Mutations in a nanobody against a DUF1642 domain-containing protein

The target is a DUF1642 domain-containing protein from Lactiplantibacillus plantarum, and the binder is a 113-residue nanobody. Residues are numbered sequentially along each chain as shown.

Target sequence: MKVCNREPLESEQFNSSEEQAKKLGIIRYRGHWYFPTSSGDQEVLNGDWIVNKSNSGTCIMTDEEFQQQYAGLPVIPKAVADWIERGKSEYIDLDTALMLIIAARADAPEVTGPSKLIWSTHIADIAIAWSIGYQVEVDK

Starting nanobody, the first incumbent: QVQLQESGGGLVQPGGSLRLSCAASGTGSRLLYMGWYRQAPGKERELVASILLGDFEDYAESVEGRFTISRDNVKNTLYLQMNSLKPEDTAMYYCRDWFDNSWGQGTQVTVSS

A model of the two together, with the target as the first chain:
Amino acid sequence: MKVCNREPLESEQFNSSEEQAKKLGIIRYRGHWYFPTSSGDQEVLNGDWIVNKSNSGTCIMTDEEFQQQYAGLPVIPKAVADWIERGKSEYIDLDTALMLIIAARADAPEVTGPSKLIWSTHIADIAIAWSIGYQVEVDK
Amino acid sequence: QVQLQESGGGLVQPGGSLRLSCAASGTGSRLLYMGWYRQAPGKERELVASILLGDFEDYAESVEGRFTISRDNVKNTLYLQMNSLKPEDTAMYYCRDWFDNSWGQGTQVTVSS
Repeated sequence: MKVCNREPLESEQFNSSEEQAKKLGIIRYRGHWYFPTSSGDQEVLNGDWIVNKSNSGTCIMTDEEFQQQYAGLPVIPKAVADWIERGKSEYIDLDTALMLIIAARADAPEVTGPSKLIWSTHIADIAIAWSIGYQVEVDK
Repeated sequence: QVQLQESGGGLVQPGGSLRLSCAASGTGSRLLYMGWYRQAPGKERELVASILLGDFEDYAESVEGRFTISRDNVKNTLYLQMNSLKPEDTAMYYCRDWFDNSWGQGTQVTVSS
């Protein structure tokens, strides 16, 4: 598996409503819900998660599977995710990244701009996101 | 151990432009989190602009839309493009490297008719 912390992820838990099903492309057949795939239709139960991965497409998993795989990963704003990936592309290690956040919080609380999201995010969440993986906040 | 040297200051008329440069040298210089400060006579040093990794720029409200911070990692140089200068912008301008907590010696900008 390519490392999970490099793939943005969007997820939504299925509530069995017609409205949500229509939005997600989930169809109803003989009293059951299905998500169409190229290899066949996959049944979706109430409480299952629809998980969209930018590089791997959509998959359906039970709540138990989702919690085992993703429950420990922080949910962060896209701007924070972009910053993490930019830092990695410049070969910045975790220690340096954390020191940058600490410096920003100490000296720039009054500066307006996009970096405010980065230093308002809990530093422990950034450490986990950097080292292991993260989920990106879904726009509502 | 990071050494910072500002240049590009001078005397300019209101409405004019200047481009400040901050050359970084020394072991470990990477321009990861840089900024420009200014200090007018009798006033405290204030943050003017900062840049994090080159993509995340922040500006003081008094200069937003008129000043642009940028960096050139090849030349290891930080820039401040100052347009539409006002007499209120008159100050000594300093660059800072937050990662190393290093300061330059400053360059004077004077805006007067």

All structures, and the effect of each mutation on binding, were inferred with a structure prediction model; nothing was measured.

Trial 1. The mutations were F56A and E57L, neighbors in CDR2. Phe56 packed against target Trp83, Ser115 and Ile118, while Glu57 made only slight contact with Gly113 and Pro114. The pair was predicted to be roughly neutral for binding, and the incumbent stayed. Ala56 met Pro114 and Ser115, Leu57 grazed Pro114, and the binder's Leu53 lost a backbone hydrogen bond to Arg86. The contacts do not explain why losing the large ring cost so little.

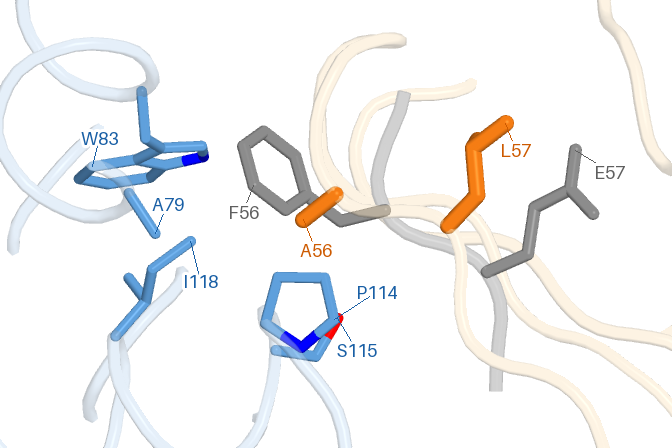
Close-up of F56A and E57L, with the old side chains in gray, the new ones in orange and target residues, including Trp83, Pro114 and Ile118, in blue. Throughout, dashed lines are the polar contacts of just the one model drawn; the text goes by what most predictions agree on, which may be fewer bonds.

Trial 2. Y33V in CDR1 was combined with L53D in CDR2. Tyr33 lay against target Leu100 and Ala104. Leu53 packed on Trp83, Arg86 and Ile92, and its backbone hydrogen-bonded to Arg86. Compared with the incumbent, the double mutant was predicted to reduce affinity for the target by a wide margin, and it was dropped. The model gave no reliable placement, so new contacts cannot be read. A charged Asp probably suits the nonpolar surface of Trp83 and Ile92 poorly, but the share due to Y33V is unknown.

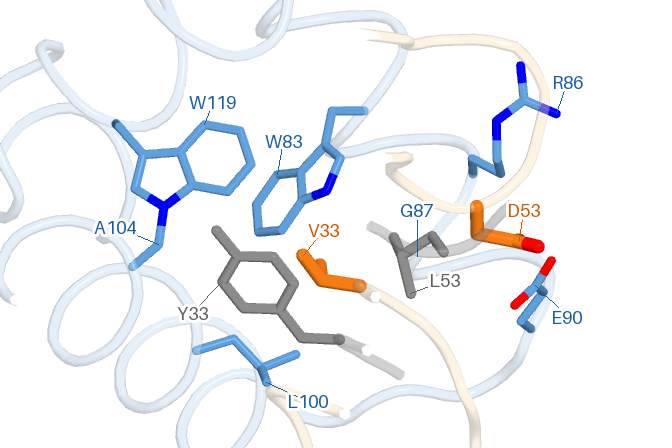
Close-up of Y33V and L53D near target Trp83, Arg86, Leu100 and Ala104.

Trial 3. The mutations were R30K in CDR1 and D58S in CDR2. The Arg30 side chain hydrogen-bonded to the backbone of target Glu90. Asp58 packed on Val111, Thr112 and Gly113 and hydrogen-bonded to Ser115 and the Gly113 backbone. Following R30K and D58S, the binder was expected to bind about as strongly as before, so the incumbent was kept. Lys30 made only slight contact with Tyr91; Ser58 touched Val111 and hydrogen-bonded to Trp119. Binder Arg71 lost its salt bridge with Glu90 and Trp98 its hydrogen bond to Asp107, but Tyr33 and Tyr37 gained hydrogen bonds to Asp107, which may have balanced the losses.

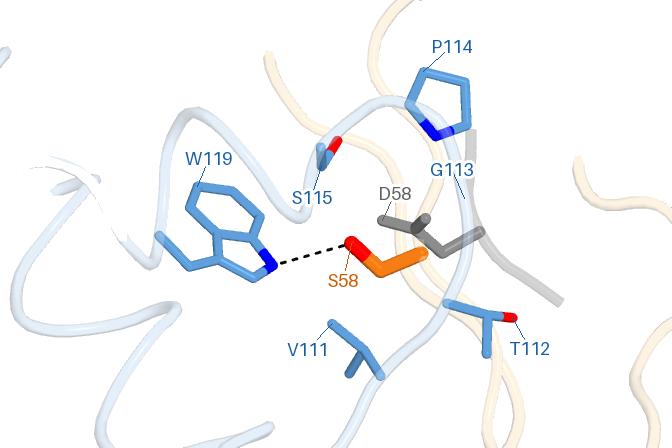
Close-up of D58S near target Val111, Gly113, Ser115 and Trp119.

Trial 4. D55G and F56M both fell in CDR2. Asp55 formed a salt bridge with target Arg86, and Phe56 packed on Trp83, Ser115 and Ile118. The double mutant's affinity for the target was estimated to be close to that of the incumbent, which remained in place. Gly55 had no steady contact, while Met56 reached Ala79, Trp83, Pro114 and Ile118. Binder Leu53 lost both its contacts with Arg86 but gained packing on Leu100. Met is also nonpolar, which may be why it could stand in for Phe here.

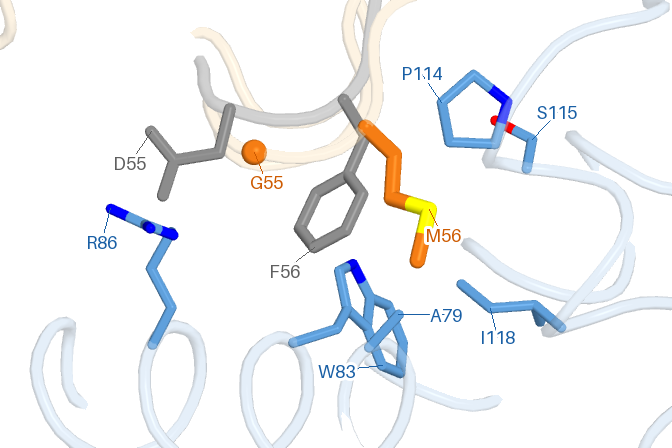
Close-up of D55G and F56M near target Ala79, Trp83, Arg86 and Ile118.

Trial 5. Consider L52I with Y59D, both in CDR2. Leu52 packed on target Trp83, and Tyr59 lightly touched Thr112. Relative to the incumbent, the modelled affinity was neither clearly raised nor clearly lowered, and the pair was not adopted. Ile52 kept Trp83 and added Leu100. The backbone of Asp59 hydrogen-bonded to Thr112, Asp58 gained contact with Ser115, and Leu53 lost its backbone bond to Arg86. Leu and Ile are alike in size and polarity, which probably explains the tolerance at position 52.

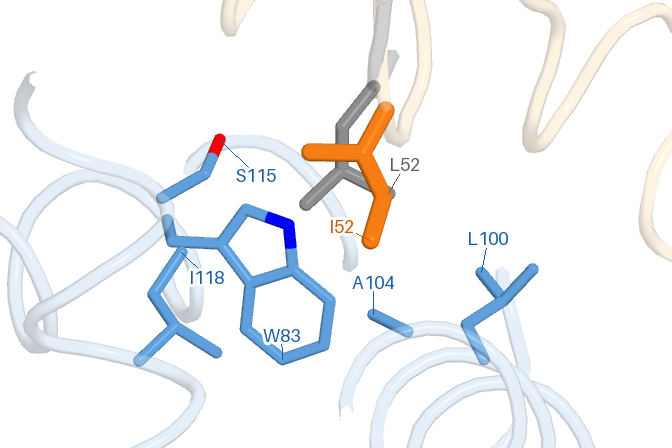
Close-up of L52I near target Trp83, Leu100 and Ile118.

Trial 6. L52D in CDR2 was paired with R96N in CDR3. Leu52 packed on target Trp83, and Arg96 formed a salt bridge with Asp107. If the two mutations were made, binding would probably be badly compromised; the incumbent stood. No dependable pose was obtained. Asp places a charge where a nonpolar side chain had met Trp83, a likely cause, although the effect of R96N was not isolated.

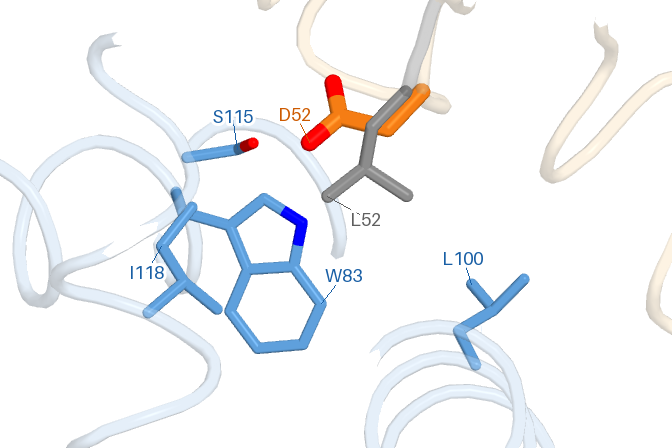
Close-up of L52D, with the variant laid onto the earlier design's pose, near target Trp83, Leu100 and Ile118.

Trial 7. The mutations were L32P in CDR1 and Y59A in CDR2. Leu32 packed on target Ile92 and Leu100; Tyr59 had only its light contact with Thr112. The pair was predicted to be unfavorable for binding and was not carried forward. Its pose was too uncertain to give new contacts. Proline's rigidity may have disturbed CDR1, though Y59A was not tested separately.

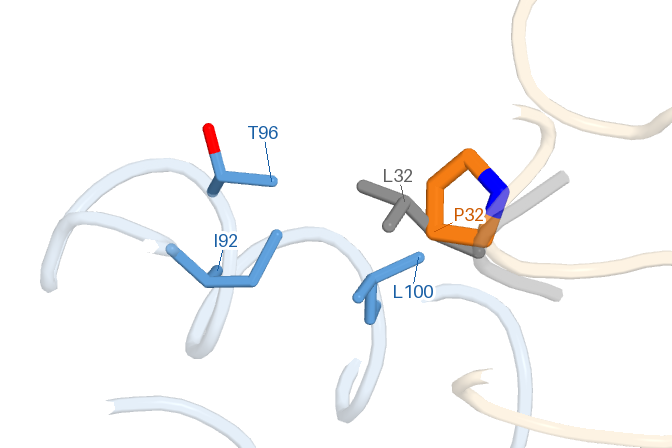
Close-up of L32P near target Ile92, Thr96 and Leu100.

Trial 8. D58N in CDR2 was joined by F99V in CDR3. Asp58 had its contacts with target Val111, Thr112, Gly113 and Ser115, and Phe99 packed on Thr96, Met99 and Leu100. Compared with the incumbent, the double mutant was predicted to roughly preserve affinity for the target, and the incumbent was retained. Asn58 packed on Val111 and Trp119, while Val99 made only slight contact with Met99 and Leu100. Arg71 lost its salt bridge with Glu90, but Tyr33 and Tyr37 gained hydrogen bonds to Asp107, a possible compensation.

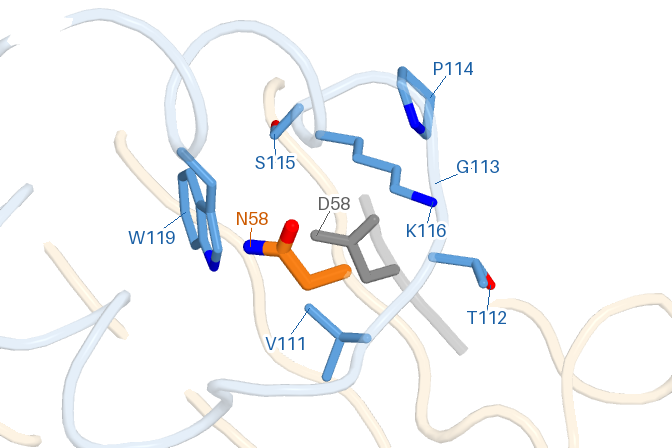
Close-up of D58N near target Val111, Gly113, Ser115 and Trp119.

Trial 9. D58N was tried again, now with F99Y. The original residues touched the same target residues as in trial 8. Following D58N and F99Y, the binder was predicted to bind about as strongly as before, so the incumbent did not change. Asn58 again met Val111 and Trp119, and Tyr99 kept only Met99. Salt bridges from Arg71 to Glu90 and from Arg96 to Asp107 disappeared, while Tyr33 and Tyr37 gained hydrogen bonds to Asp107. These polar exchanges may roughly cancel.

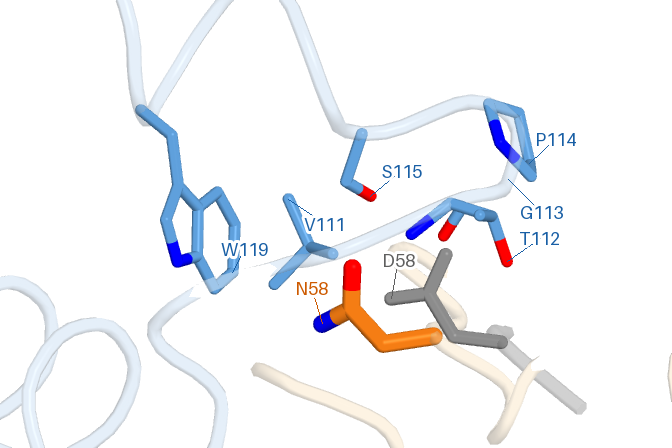
Close-up of D58N, from the variant that also carried F99Y, near target Val111, Thr112, Ser115 and Trp119.

Trial 10. The mutations were L32M in CDR1 and L53F in CDR2. Leu32 packed on target Ile92 and Leu100; Leu53 packed on Trp83, Arg86 and Ile92, with a backbone hydrogen bond to Arg86. The double mutant's affinity for the target was estimated to be higher than that of the incumbent, and it became the new incumbent. Met32 packed on Ile92 and Thr96. Phe53 reached Trp83, Gly87, Ile92, Leu100 and Trp130, with a backbone hydrogen bond to Trp83. The larger aromatic ring probably covers more of this nonpolar surface, though L32M may also have contributed.

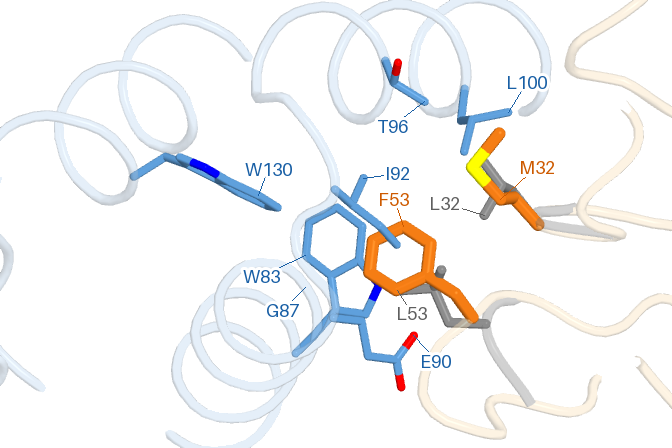
Close-up of L32M and L53F near target Trp83, Ile92, Thr96, Leu100 and Trp130.

Trial 11. Consider F53L with G54Y, both in CDR2. Phe53 had the broad contacts just described, and the backbone of Gly54 hydrogen-bonded to target Arg86. Relative to the incumbent, the predicted affinity was greatly lowered, and the pair was discarded. No trustworthy pose emerged. Leu53 had been present in the starting design, so the bulk of Tyr54 is a plausible contributor, but the trial does not separate the two.

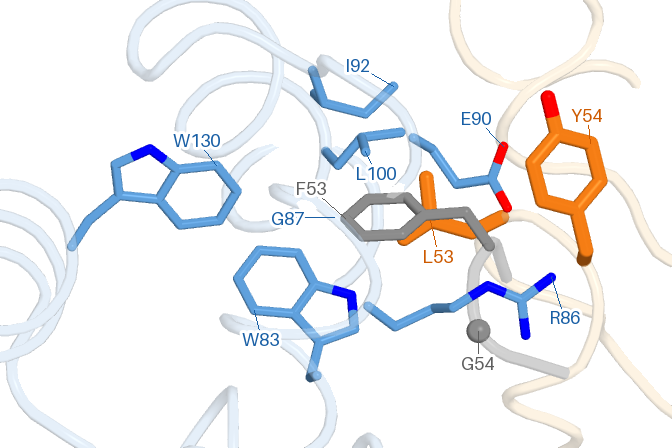
Close-up of F53L and G54Y near target Trp83, Arg86, Ile92 and Trp130.

Trial 12. F53V and D58E were both in CDR2. Phe53 held its nonpolar contacts, and Asp58 packed on target Gly113 and Ser115, with hydrogen bonds to the side chain and backbone of Ser115. If this pair were made, binding would probably be compromised; the incumbent stayed. Val53 kept Ile92, added Glu90 and lost Trp83, Leu100 and Trp130. Glu58 retained the hydrogen bonds to Ser115 and added Pro114. The smaller Val is therefore the likelier weakness, although Asp55 also came near the like-charged Glu90.

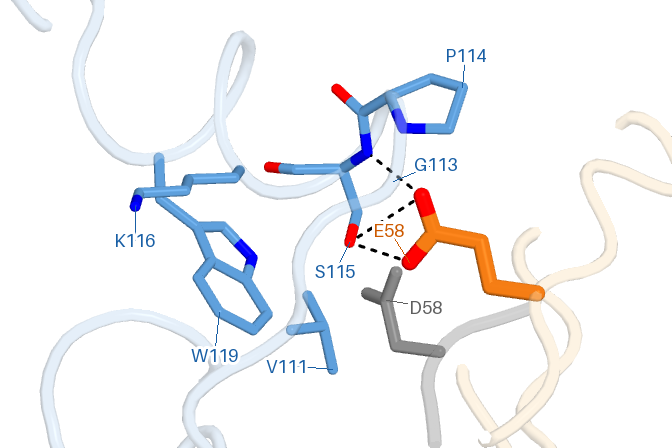
Close-up of D58E near target Gly113, Pro114, Ser115 and Trp119.

Trial 13. Y33W in CDR1 was combined with G54S in CDR2. Tyr33 packed on target Leu100, Ala104 and Trp119, and the Gly54 backbone hydrogen-bonded to Arg86. The pair was predicted to be strongly unfavorable for binding, and it was rejected. The pose was unreliable. Trp may be too large at position 33, but G54S could equally be responsible.

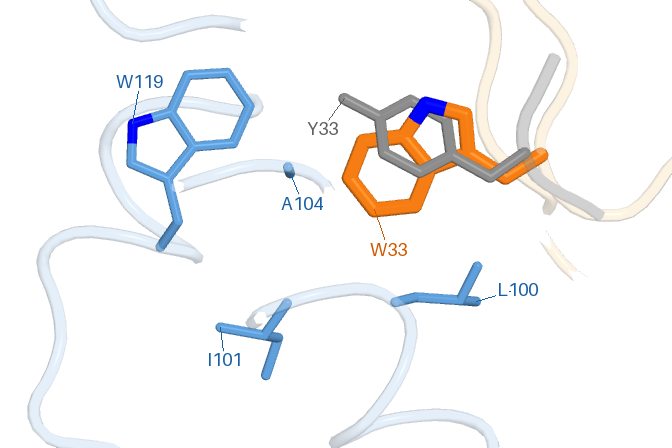
Close-up of Y33W near target Leu100, Ile101, Ala104 and Trp119.

Trial 14. The mutations were F56Y and D58F in CDR2. Phe56 packed on target Trp83, Pro114 and Ile118; Asp58 packed on Gly113 and Ser115 and hydrogen-bonded to Ser115. Compared with the incumbent, the double mutant was predicted to enhance affinity for the target, and it became the new incumbent. Tyr56 kept Trp83 and Ile118, while Phe58 packed on Val111, Ser115 and Trp119. Tyr33 gained a hydrogen bond to Asp107, though Arg96 lost its salt bridge there. Phe58's nonpolar ring probably suits Val111 and Trp119, but the pair was not split.

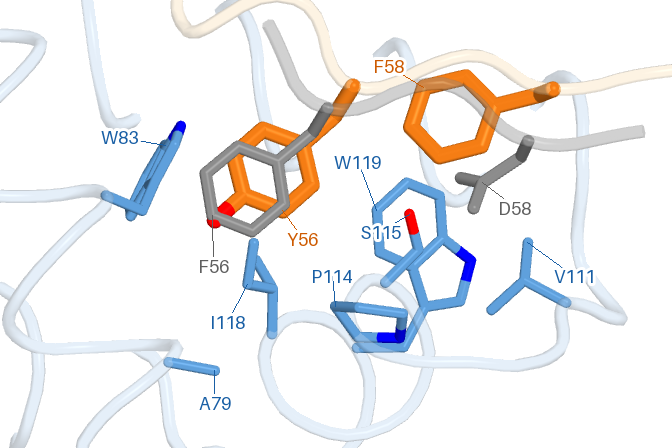
Close-up of F56Y and D58F near target Trp83, Val111, Ser115, Ile118 and Trp119.

Trial 15. R30N in CDR1 was tested with F53M in CDR2. The Arg30 side chain hydrogen-bonded to the backbone of target Glu90, and Phe53 packed on Trp83, Gly87, Ile92, Ala97, Leu100 and Trp130. Following R30N and F53M, the binder was expected to bind the target much more weakly, so the incumbent was kept. No firm pose was available. The loss of an aromatic ring at 53 and of positive charge at 30 are both plausible causes.

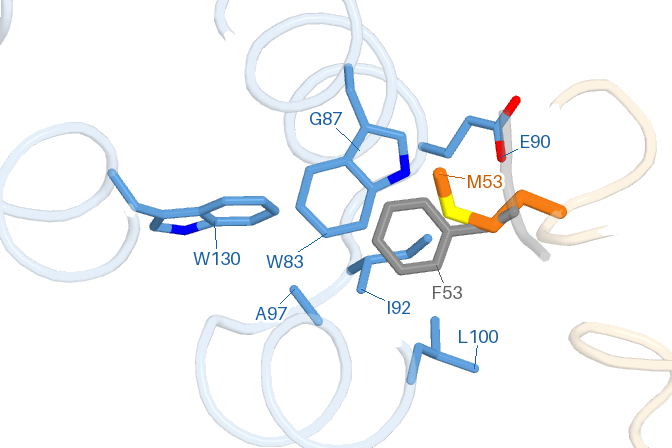
Close-up of F53M near target Trp83, Ile92, Ala97, Leu100 and Trp130.

Trial 16. The mutations were Y56A and E57L in CDR2. Tyr56 packed on target Trp83 and Ile118, and Glu57 lightly touched Ser115. The double mutant's affinity for the target was estimated to be much higher than that of the incumbent, and it was carried forward. Ala56 made only slight contacts, while the Leu57 backbone hydrogen-bonded to Ser115. Leu52 exchanged Trp83 for Ile101 and Trp119, and Gly54 gained a backbone hydrogen bond to Glu90, but Asp55 lost its salt bridge with Arg86. The smaller Ala may have let neighboring residues resettle; the contacts do not fully explain so large a gain. Ala56 and Leu57 had been about neutral in the starting design, so their benefit appears to depend on the surrounding sequence.

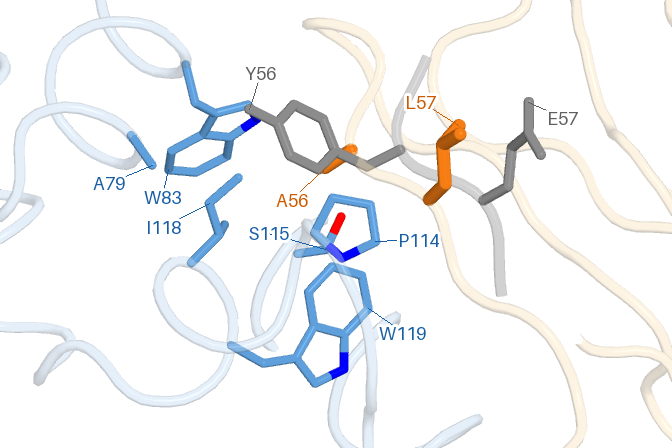
Close-up of Y56A and E57L near target Trp83, Ser115, Ile118 and Trp119.

The overall best design was the trial 16 variant, carrying L32M, L53F, F56A, E57L and D58F relative to the start. It was predicted to bind far more strongly than the starting nanobody, with a confidently modelled interface.

Final nanobody: QVQLQESGGGLVQPGGSLRLSCAASGTGSRLMYMGWYRQAPGKERELVASILFGDALFYAESVEGRFTISRDNVKNTLYLQMNSLKPEDTAMYYCRDWFDNSWGQGTQVTVSS

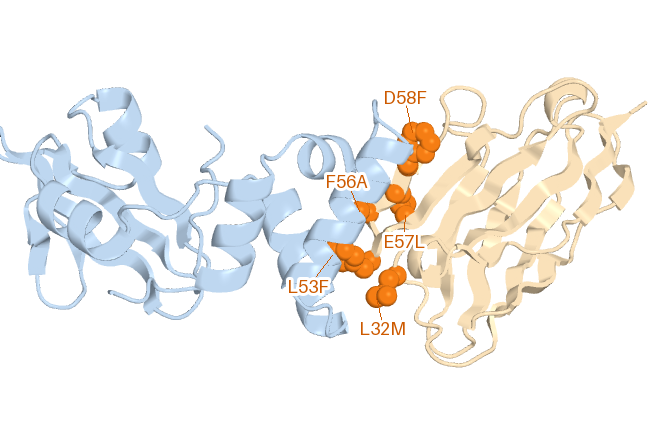
The whole final complex, with the target in pale blue, the binder in pale orange and the side chains that differ from the start as orange spheres.

What this target wants from a binder

The predictions favor a nonpolar CDR2 centered on position 53, where Phe packs among target Trp83, Gly87, Ile92, Ala97, Leu100 and Trp130. Leu served in the starting design, but pairs containing Asp, Val or Met there fared worse. Position 52 favors Leu or Ile; Asp appeared only in a strongly weakened pair. At position 32, Met suits Ile92, Thr96 and Leu100, and Pro is best avoided.

Position 58 accepted Asp, Ser and Asn, while Phe, which finally packs on Ala108 and Val111, came with a gain. Ala56 and Leu57 are favored together, but only in the later background. Gly54 is best kept, since both pairs that replaced it were predicted to be much weaker. Tyr33 is also worth keeping for its packing and its hydrogen bond to Asp107; Val and Trp there appeared only in losing pairs.

Positive charge at 30 and 71 suits the area around Glu90, although the evidence at 30 comes from pairs. The salt bridges from Asp55 to Arg86 and from Arg96 to Asp107 seem dispensable, as both are absent from the final interface. Above all, the predictions advise against placing charge at 52 or 53, against the target's nonpolar surface.